# A nanobody against 3-oxoacyl-[acyl-carrier protein] reductase

The surface this nanobody covers is a patchwork of loops and helices on 3-oxoacyl-[acyl-carrier protein] reductase from Pseudonocardiaceae, where aromatic and aliphatic side chains lie among polar and charged ones. All structures here, and all verdicts on whether an edit strengthens, weakens or maintains binding, come from computation rather than measurement.

Target sequence: MRKRMFDLTGAVALVTGAARGIGLSAAAGLTLQGCRVVLADIDSTTVKQAAHEIGDGAEAFEVDVRDTKALAALVADVLGQPHELGILVNNAAVLNTDPLEQVSTDDWAHVMDVNLTAAFEATRAAAKALDGRPGRIINVASVAGKQGGGVFGTSAYATSKGGLIALTKSSARELAVRGTTVNAVAPGPVDTDFIAQQDPRRRRDLVDLIPLGRFARADEVGAAVCFLASREAGYVTGSVLDVNGGMVMA

Starting nanobody: EVQLVESGGGLVQPGGSLRLSCAASGFTFSDYLMYWVRQAPGKGLEWVSEIGGKSGETKYADSVEGRFTISRDNAKNTLYLQMNSLRPEDTAVYYCAKFDLAAFFSGVPVDSRGQGTLVTVSS

Here is the predicted structure of the unmutated complex.
Amino acid sequence: MRKRMFDLTGAVALVTGAARGIGLSAAAGLTLQGCRVVLADIDSTTVKQAAHEIGDGAEAFEVDVRDTKALAALVADVLGQPHELGILVNNAAVLNTDPLEQVSTDDWAHVMDVNLTAAFEATRAAAKALDGRPGRIINVASVAGKQGGGVFGTSAYATSKGGLIALTKSSARELAVRGTTVNAVAPGPVDTDFIAQQDPRRRRDLVDLIPLGRFARADEVGAAVCFLASREAGYVTGSVLDVNGGMVMA
Amino acid sequence: EVQLVESGGGLVQPGGSLRLSCAASGFTFSDYLMYWVRQAPGKGLEWVSEIGGKSGETKYADSVEGRFTISRDNAKNTLYLQMNSLRPEDTAVYYCAKFDLAAFFSGVPVDSRGQGTLVTVSS
């Protein structure tokens, strides 16, 4: 029987940072395609509500991704079960906008722990749990990791996302022999509450920088994650997919 | 880490005045543009006013220009909104917020505002 593209029936996924935003949209998109999805987030109340609103057997799990033992155990639980395809989406992140001279060592370490180290630990745990079964790992990076951030102090954040791009390529090389692909998305501006609460004149000025003339919806980034997670994406590995409306072309 | 605490809301008659305050901590206050946003019952968020960090340059929504005055005290890490000639349509929860340009490019969901203070303008 011929299946429609991007059918994820028989797949299982773990999505971190899934309570809201891109992570939530990715979890919803994966579920819509038939995937069994575990939404993980430090915000227990919001992630439980998100899983409930998605429905279709979506489950919530509270985890601080800095607790690497808890994170590894969750990855093993989700991806260690029988499935046709195991999916990990590393999306949990924190933003830091301090100027270079103002970033404390503790804030730097915090950003690295969440945005980079946690993704490494989850990736390592996923490789073990999949044990040669097919896998998909998608890292939610950023244009900041490619461009070095902006003038308002994104050094810790940009470095963490640059490291995540490097980890994507390294993991892709090492896991290819196992039938697992590793890719990243690099989102640009997404229409969020932050954007909605800005001066309309500033919003228009920012939109003018975007060739497509608008901010992305979170579900447009989520769709890119769903493609990279699909069975049809099996020849795509080590790639960084730009999803930014043409704002930055590499 | 970033904390913003709004205060000074309350019930006021049309034509009256209120002064809102926002106590900021967890960042170098003087380096950042700060702004006020409000949400009327059953409505979306509306940008009200903003003030530059060190520059002190101000901007206002058309609906409040001439009636509201934004100010800041960088020594006290405090943002203010003086609201004069209040109208029933000014009824809303008012939020203080920190502007963060990197949030436009990051894709990370960031909430850089406080819990809000309610202003009710009613006879």

Residues are numbered sequentially along each chain, without an antibody numbering scheme. The binder's CDR3 supplies most of the contacts, joined by CDR1, CDR2 and the framework. Each variant is made from, and compared with, the working design, meaning the best design so far.

## CDR3 across the target's loops

V108Y, in CDR3, is predicted to be very harmful. The valine lies against the target's A93 and Y157, whereas the tyrosine variant cannot be placed reliably on the target. A large, rigid ring may not fit this spot, and the working design keeps valine.

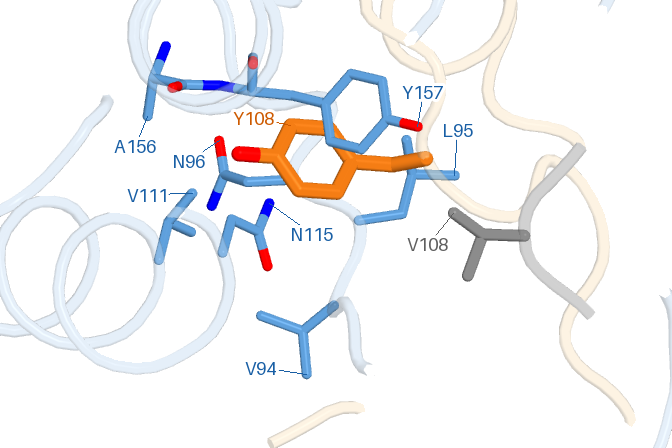
V108Y laid onto the earlier design's pose, with the old side chain in gray, the new one in orange and target residues, including L95, N115 and Y157, in blue. In every panel, a dashed line is a polar contact in that particular model; the text counts only contacts that most of the models share.

F105I is computed to be unfavorable. The binder's F105 rests against the target's P189 and M247, and with isoleucine the binding geometry becomes uncertain. Both side chains are hydrophobic, so the reach or flat shape of the ring probably matters. Phenylalanine stays.

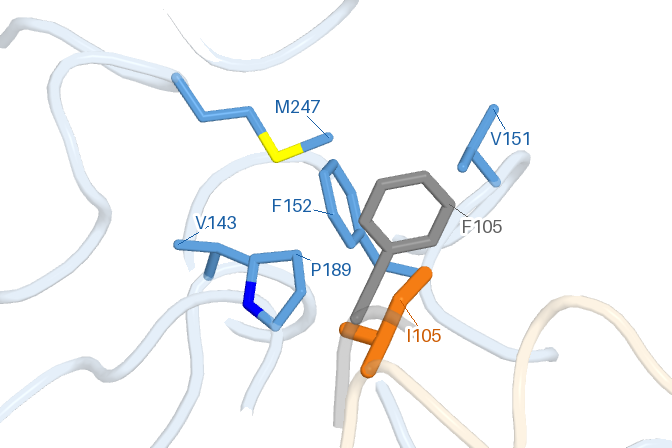
F105I among the target's V151, F152, P189 and M247.

The edit P109E is predicted to be harmless, leaving binding about the same. Proline touches the target's R20. Glutamate keeps that contact, reaches T192 and D193, and hydrogen-bonds to the backbone of D193 and F194. However, it also sits near the negative charge of D193, and the binder's V108 loses touch with the target's A93. Gains and costs may cancel, and the edit is not carried forward.

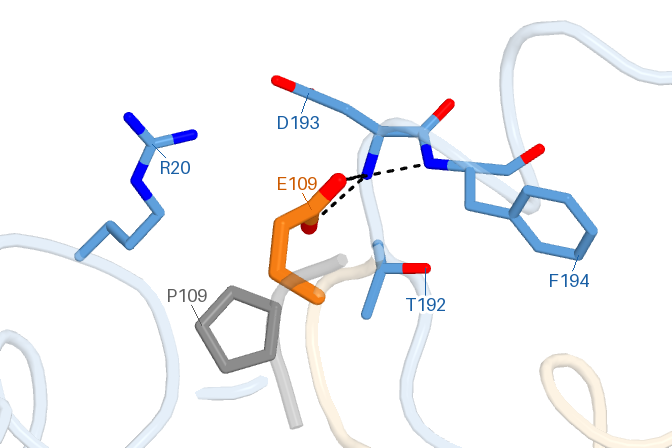
P109E beside the target's R20, T192, D193 and F194.

## Around the target's F194 and Q198

F99Q is predicted to destabilize the complex severely. Near the start of CDR3, F99 nestles against the target's F194, Q198 and R202; the glutamine variant yields no dependable arrangement. A flexible amide is presumably a poor substitute for that broad nonpolar face, and F99 is retained.

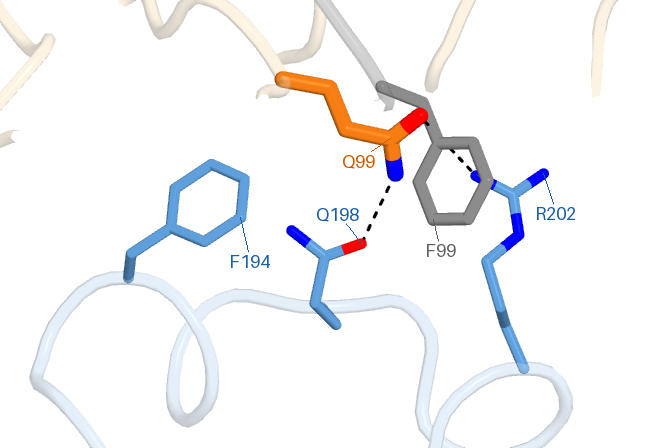
F99Q with the target's F194, Q198 and R202.

Together, F104D and S106E are computed to be highly unfavorable. In the working design, F104 contacts the target's F194, I195, Q198, R202 and L206, while S106 lies against L95 and Y157 and makes a backbone hydrogen bond to the latter. The variant has no trustworthy placement and is set aside. Putting carboxylates among hydrophobic neighbors could be costly, but the effects of the two edits cannot be separated.

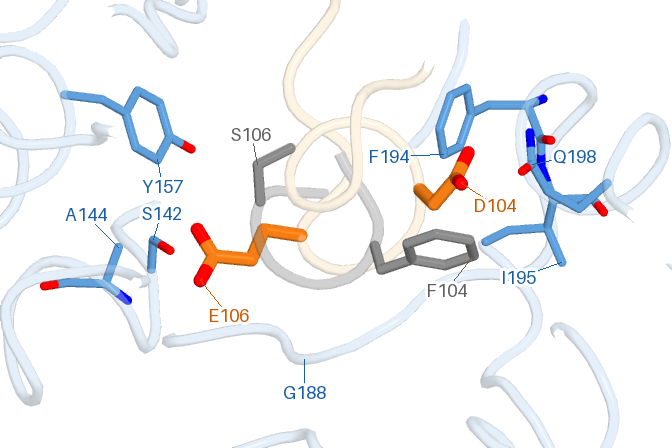
F104D and S106E laid onto the earlier design's pose, near the target's S142, Y157, F194 and I195.

Y35Q in CDR1, paired with A103Y in CDR3, is predicted to be helpful. Y35 touches the target's Q197 and hydrogen-bonds to both Q197 and Q198, while glutamine keeps only the bond to Q198. At binder position 103, alanine meets just the target's F194, but tyrosine extends to L95 and T97 as well. A close approach of like charges, between the binder's E50 and the target's D199, also disappears. Broader packing and reduced repulsion could both contribute, though neither edit can be credited alone. Both enter the working design.

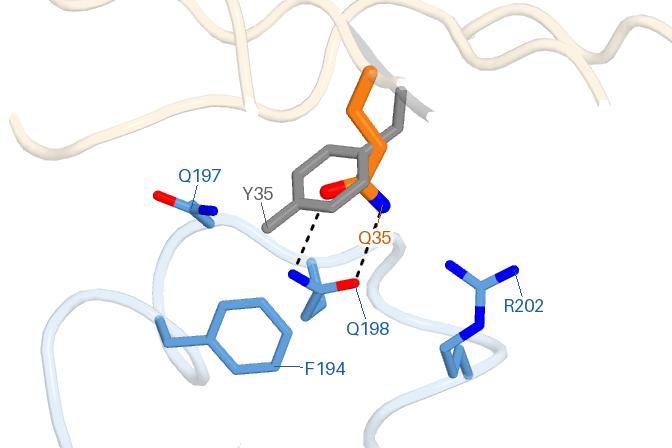
Y35Q near the target's F194, Q197, Q198 and R202.

A variant combining F99H and Y103M is predicted to be very harmful. It replaces both the ring that meets the target's F194, Q198 and R202 and the ring that meets L95, T97 and F194, and its own contacts cannot be established. Poorer packing around F194 is a plausible cause, with either edit or both responsible. Neither is kept.

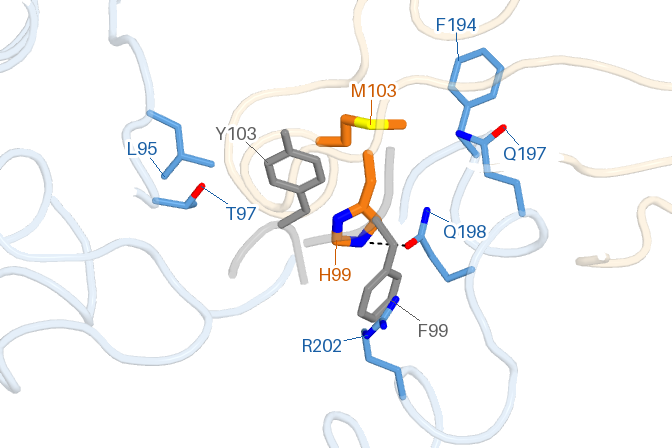
F99H and Y103M with the target's L95, T97, F194, Q198 and R202.

For F104R, the computed effect is strongly unfavorable. Phenylalanine's target neighbors include the hydrophobic F194, I195 and L206 and the positively charged R202. The arginine variant has no well-defined position on the target, perhaps because a long, positive side chain is both crowded and repelled here. The working design is unchanged.

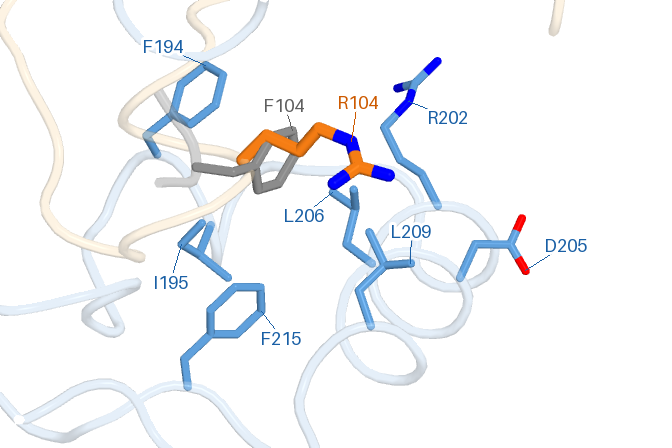
F104R laid onto the earlier design's pose, among the target's F194, I195, R202 and L206.

## Contacts with the target's L95 and Q197

S106F with V110A is predicted to destabilize the complex greatly. Both original CDR3 residues touch the target's L95, and once they are replaced no reliable model of the complex emerges. Phenylalanine may be too bulky for the serine's space, or alanine too short to reach L95; this variant cannot distinguish the two. Both edits are dropped.

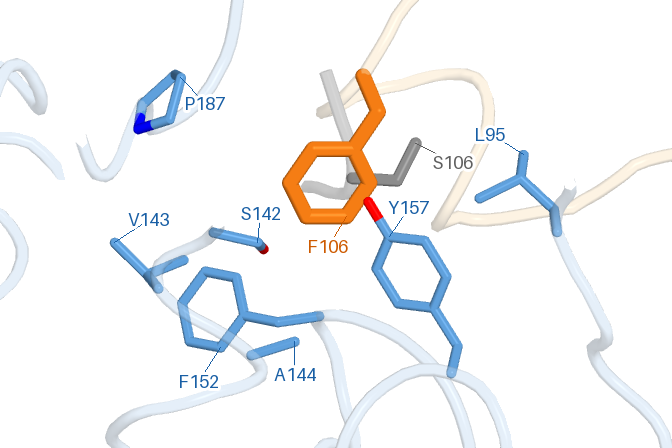
S106F beside the target's L95, S142, F152 and Y157.

In CDR1, Q35H is computed to be very unfavorable. Glutamine hydrogen-bonds to the target's Q198, while histidine leaves the binder's placement in doubt. Bulk alone is an unlikely reason, since the larger tyrosine fits here in the starting design. Histidine may present its polar atoms at the wrong distance or angle, and Q35 stays.

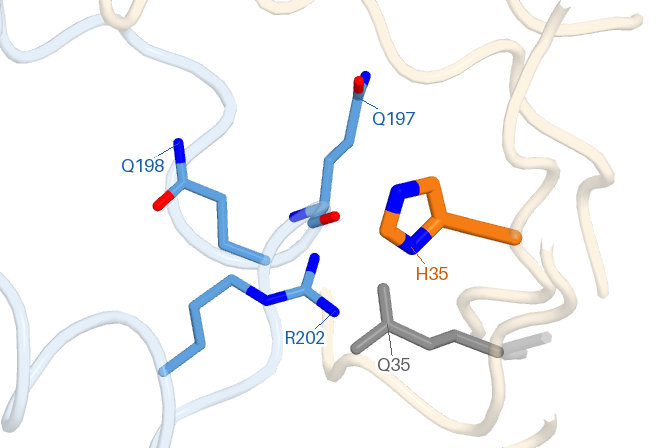
Q35H with the target's Q197, Q198 and R202.

S112Y, at the end of CDR3, is predicted to be harmful. In the working design, serine touches the target's F194 and hydrogen-bonds to Q197. Tyrosine makes no persistent contact with the target, and the binder's framework residue V37 also parts from Q197. The small hydroxyl side chain seems better suited to this junction and is retained.

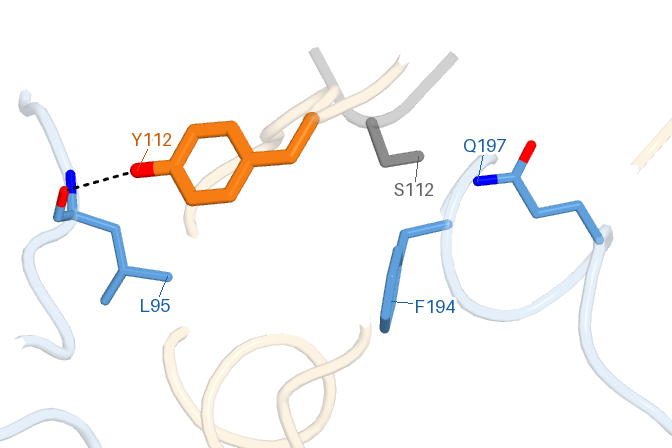
S112Y near the target's L95, F194 and Q197.

## The middle of CDR3

F104A is predicted to stabilize the complex. Alanine keeps the contact with the target's F194 but gives up those with I195, Q198, R202 and L206. Meanwhile the binder's neighboring F105 gains the target's L209, I210 and F215. Removing one ring apparently lets the next settle further into a hydrophobic patch, and alanine brings no charge, unlike the aspartate and arginine tried here. A residue with many contacts can thus still be worth replacing. A104 joins the working design.

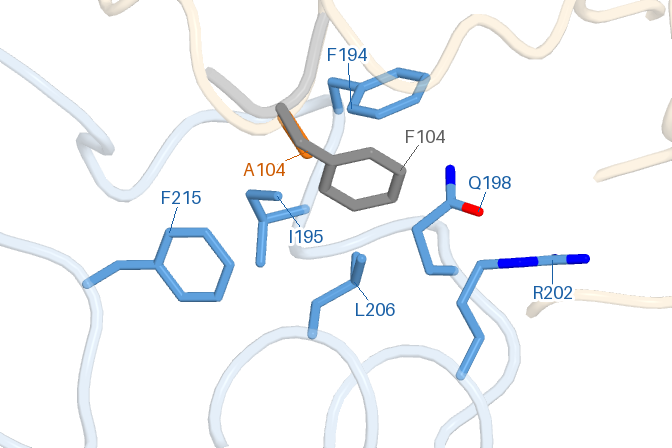
F104A among the target's F194, I195, R202, L206 and F215.

The V108K variant is computed to be highly unfavorable. Valine at this stage touches the target's Y157; lysine instead lies against A93 and hydrogen-bonds to its backbone. Elsewhere, the binder's F105, V110 and S112 lose contact with the target's F215, L95 and F194, respectively. The long, positive side chain may push CDR3 out of position, at a cost the new hydrogen bond does not repay. The edit is discarded.

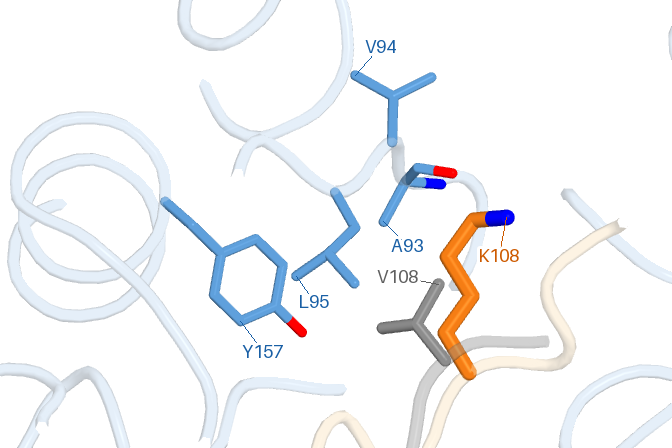
V108K beside the target's A93, V94, L95 and Y157.

At the same position, V108E is predicted to be helpful. Glutamate preserves valine's contact with the target's Y157, adds a hydrogen bond to it, touches L95 and forms a salt bridge with K161. That positive target residue suggests why glutamate suits the site and lysine does not, while tyrosine would add bulk without a complementary charge. E108 is carried forward.

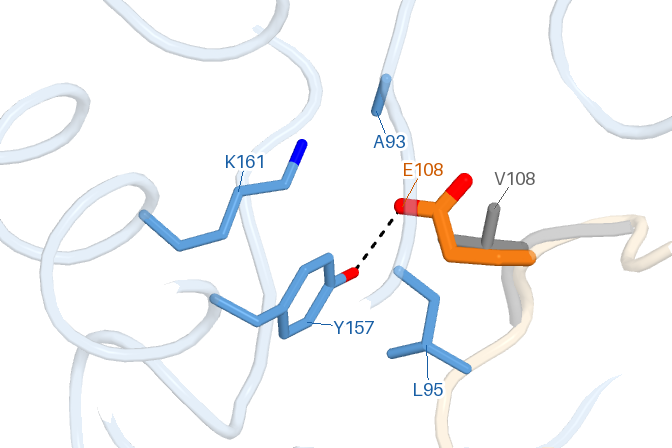
V108E with the target's A93, L95, Y157 and K161.

## The interface as a whole

The best design overall carries Y35Q, A103Y, F104A and V108E, and its binding is computed to be far more favorable than that of the start.

Final nanobody: EVQLVESGGGLVQPGGSLRLSCAASGFTFSDYLMQWVRQAPGKGLEWVSEIGGKSGETKYADSVEGRFTISRDNAKNTLYLQMNSLRPEDTAVYYCAKFDLAYAFSGEPVDSRGQGTLVTVSS

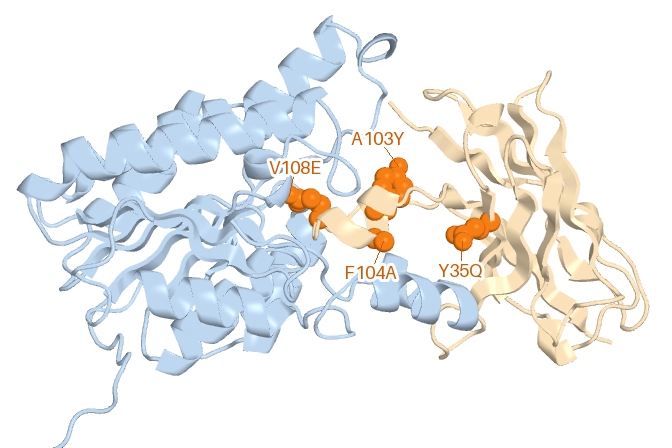
The whole final complex, with the target in pale blue, the binder in pale orange and side chains that differ from the start as orange spheres.

Against this target, the predictions favor a CDR3 that mixes aromatic rings with small neighbors. The binder's F99 and Y103 both meet the target's F194, although Y103 is favored only as part of a pair with Q35. A small, uncharged residue at binder position 104 appears to let F105 engage the target's hydrophobic patch, which includes P189, L209, I210, F215 and M247. The binder's compact S106 and V110 cover the target's L95.

The favored polar side chains each have specific partners: glutamate at binder position 108 for the target's Y157 and K161, glutamine at 35 for Q198, and serine at 112 for Q197. The predictions argue against losing phenylalanine at binder positions 99 and 105, against positive charge at 104 or 108, against tyrosine at 108 or 112, and against histidine at 35. They also favor judging an edit by its effect on the whole loop, since a new hydrogen bond may gain nothing when neighboring contacts are lost.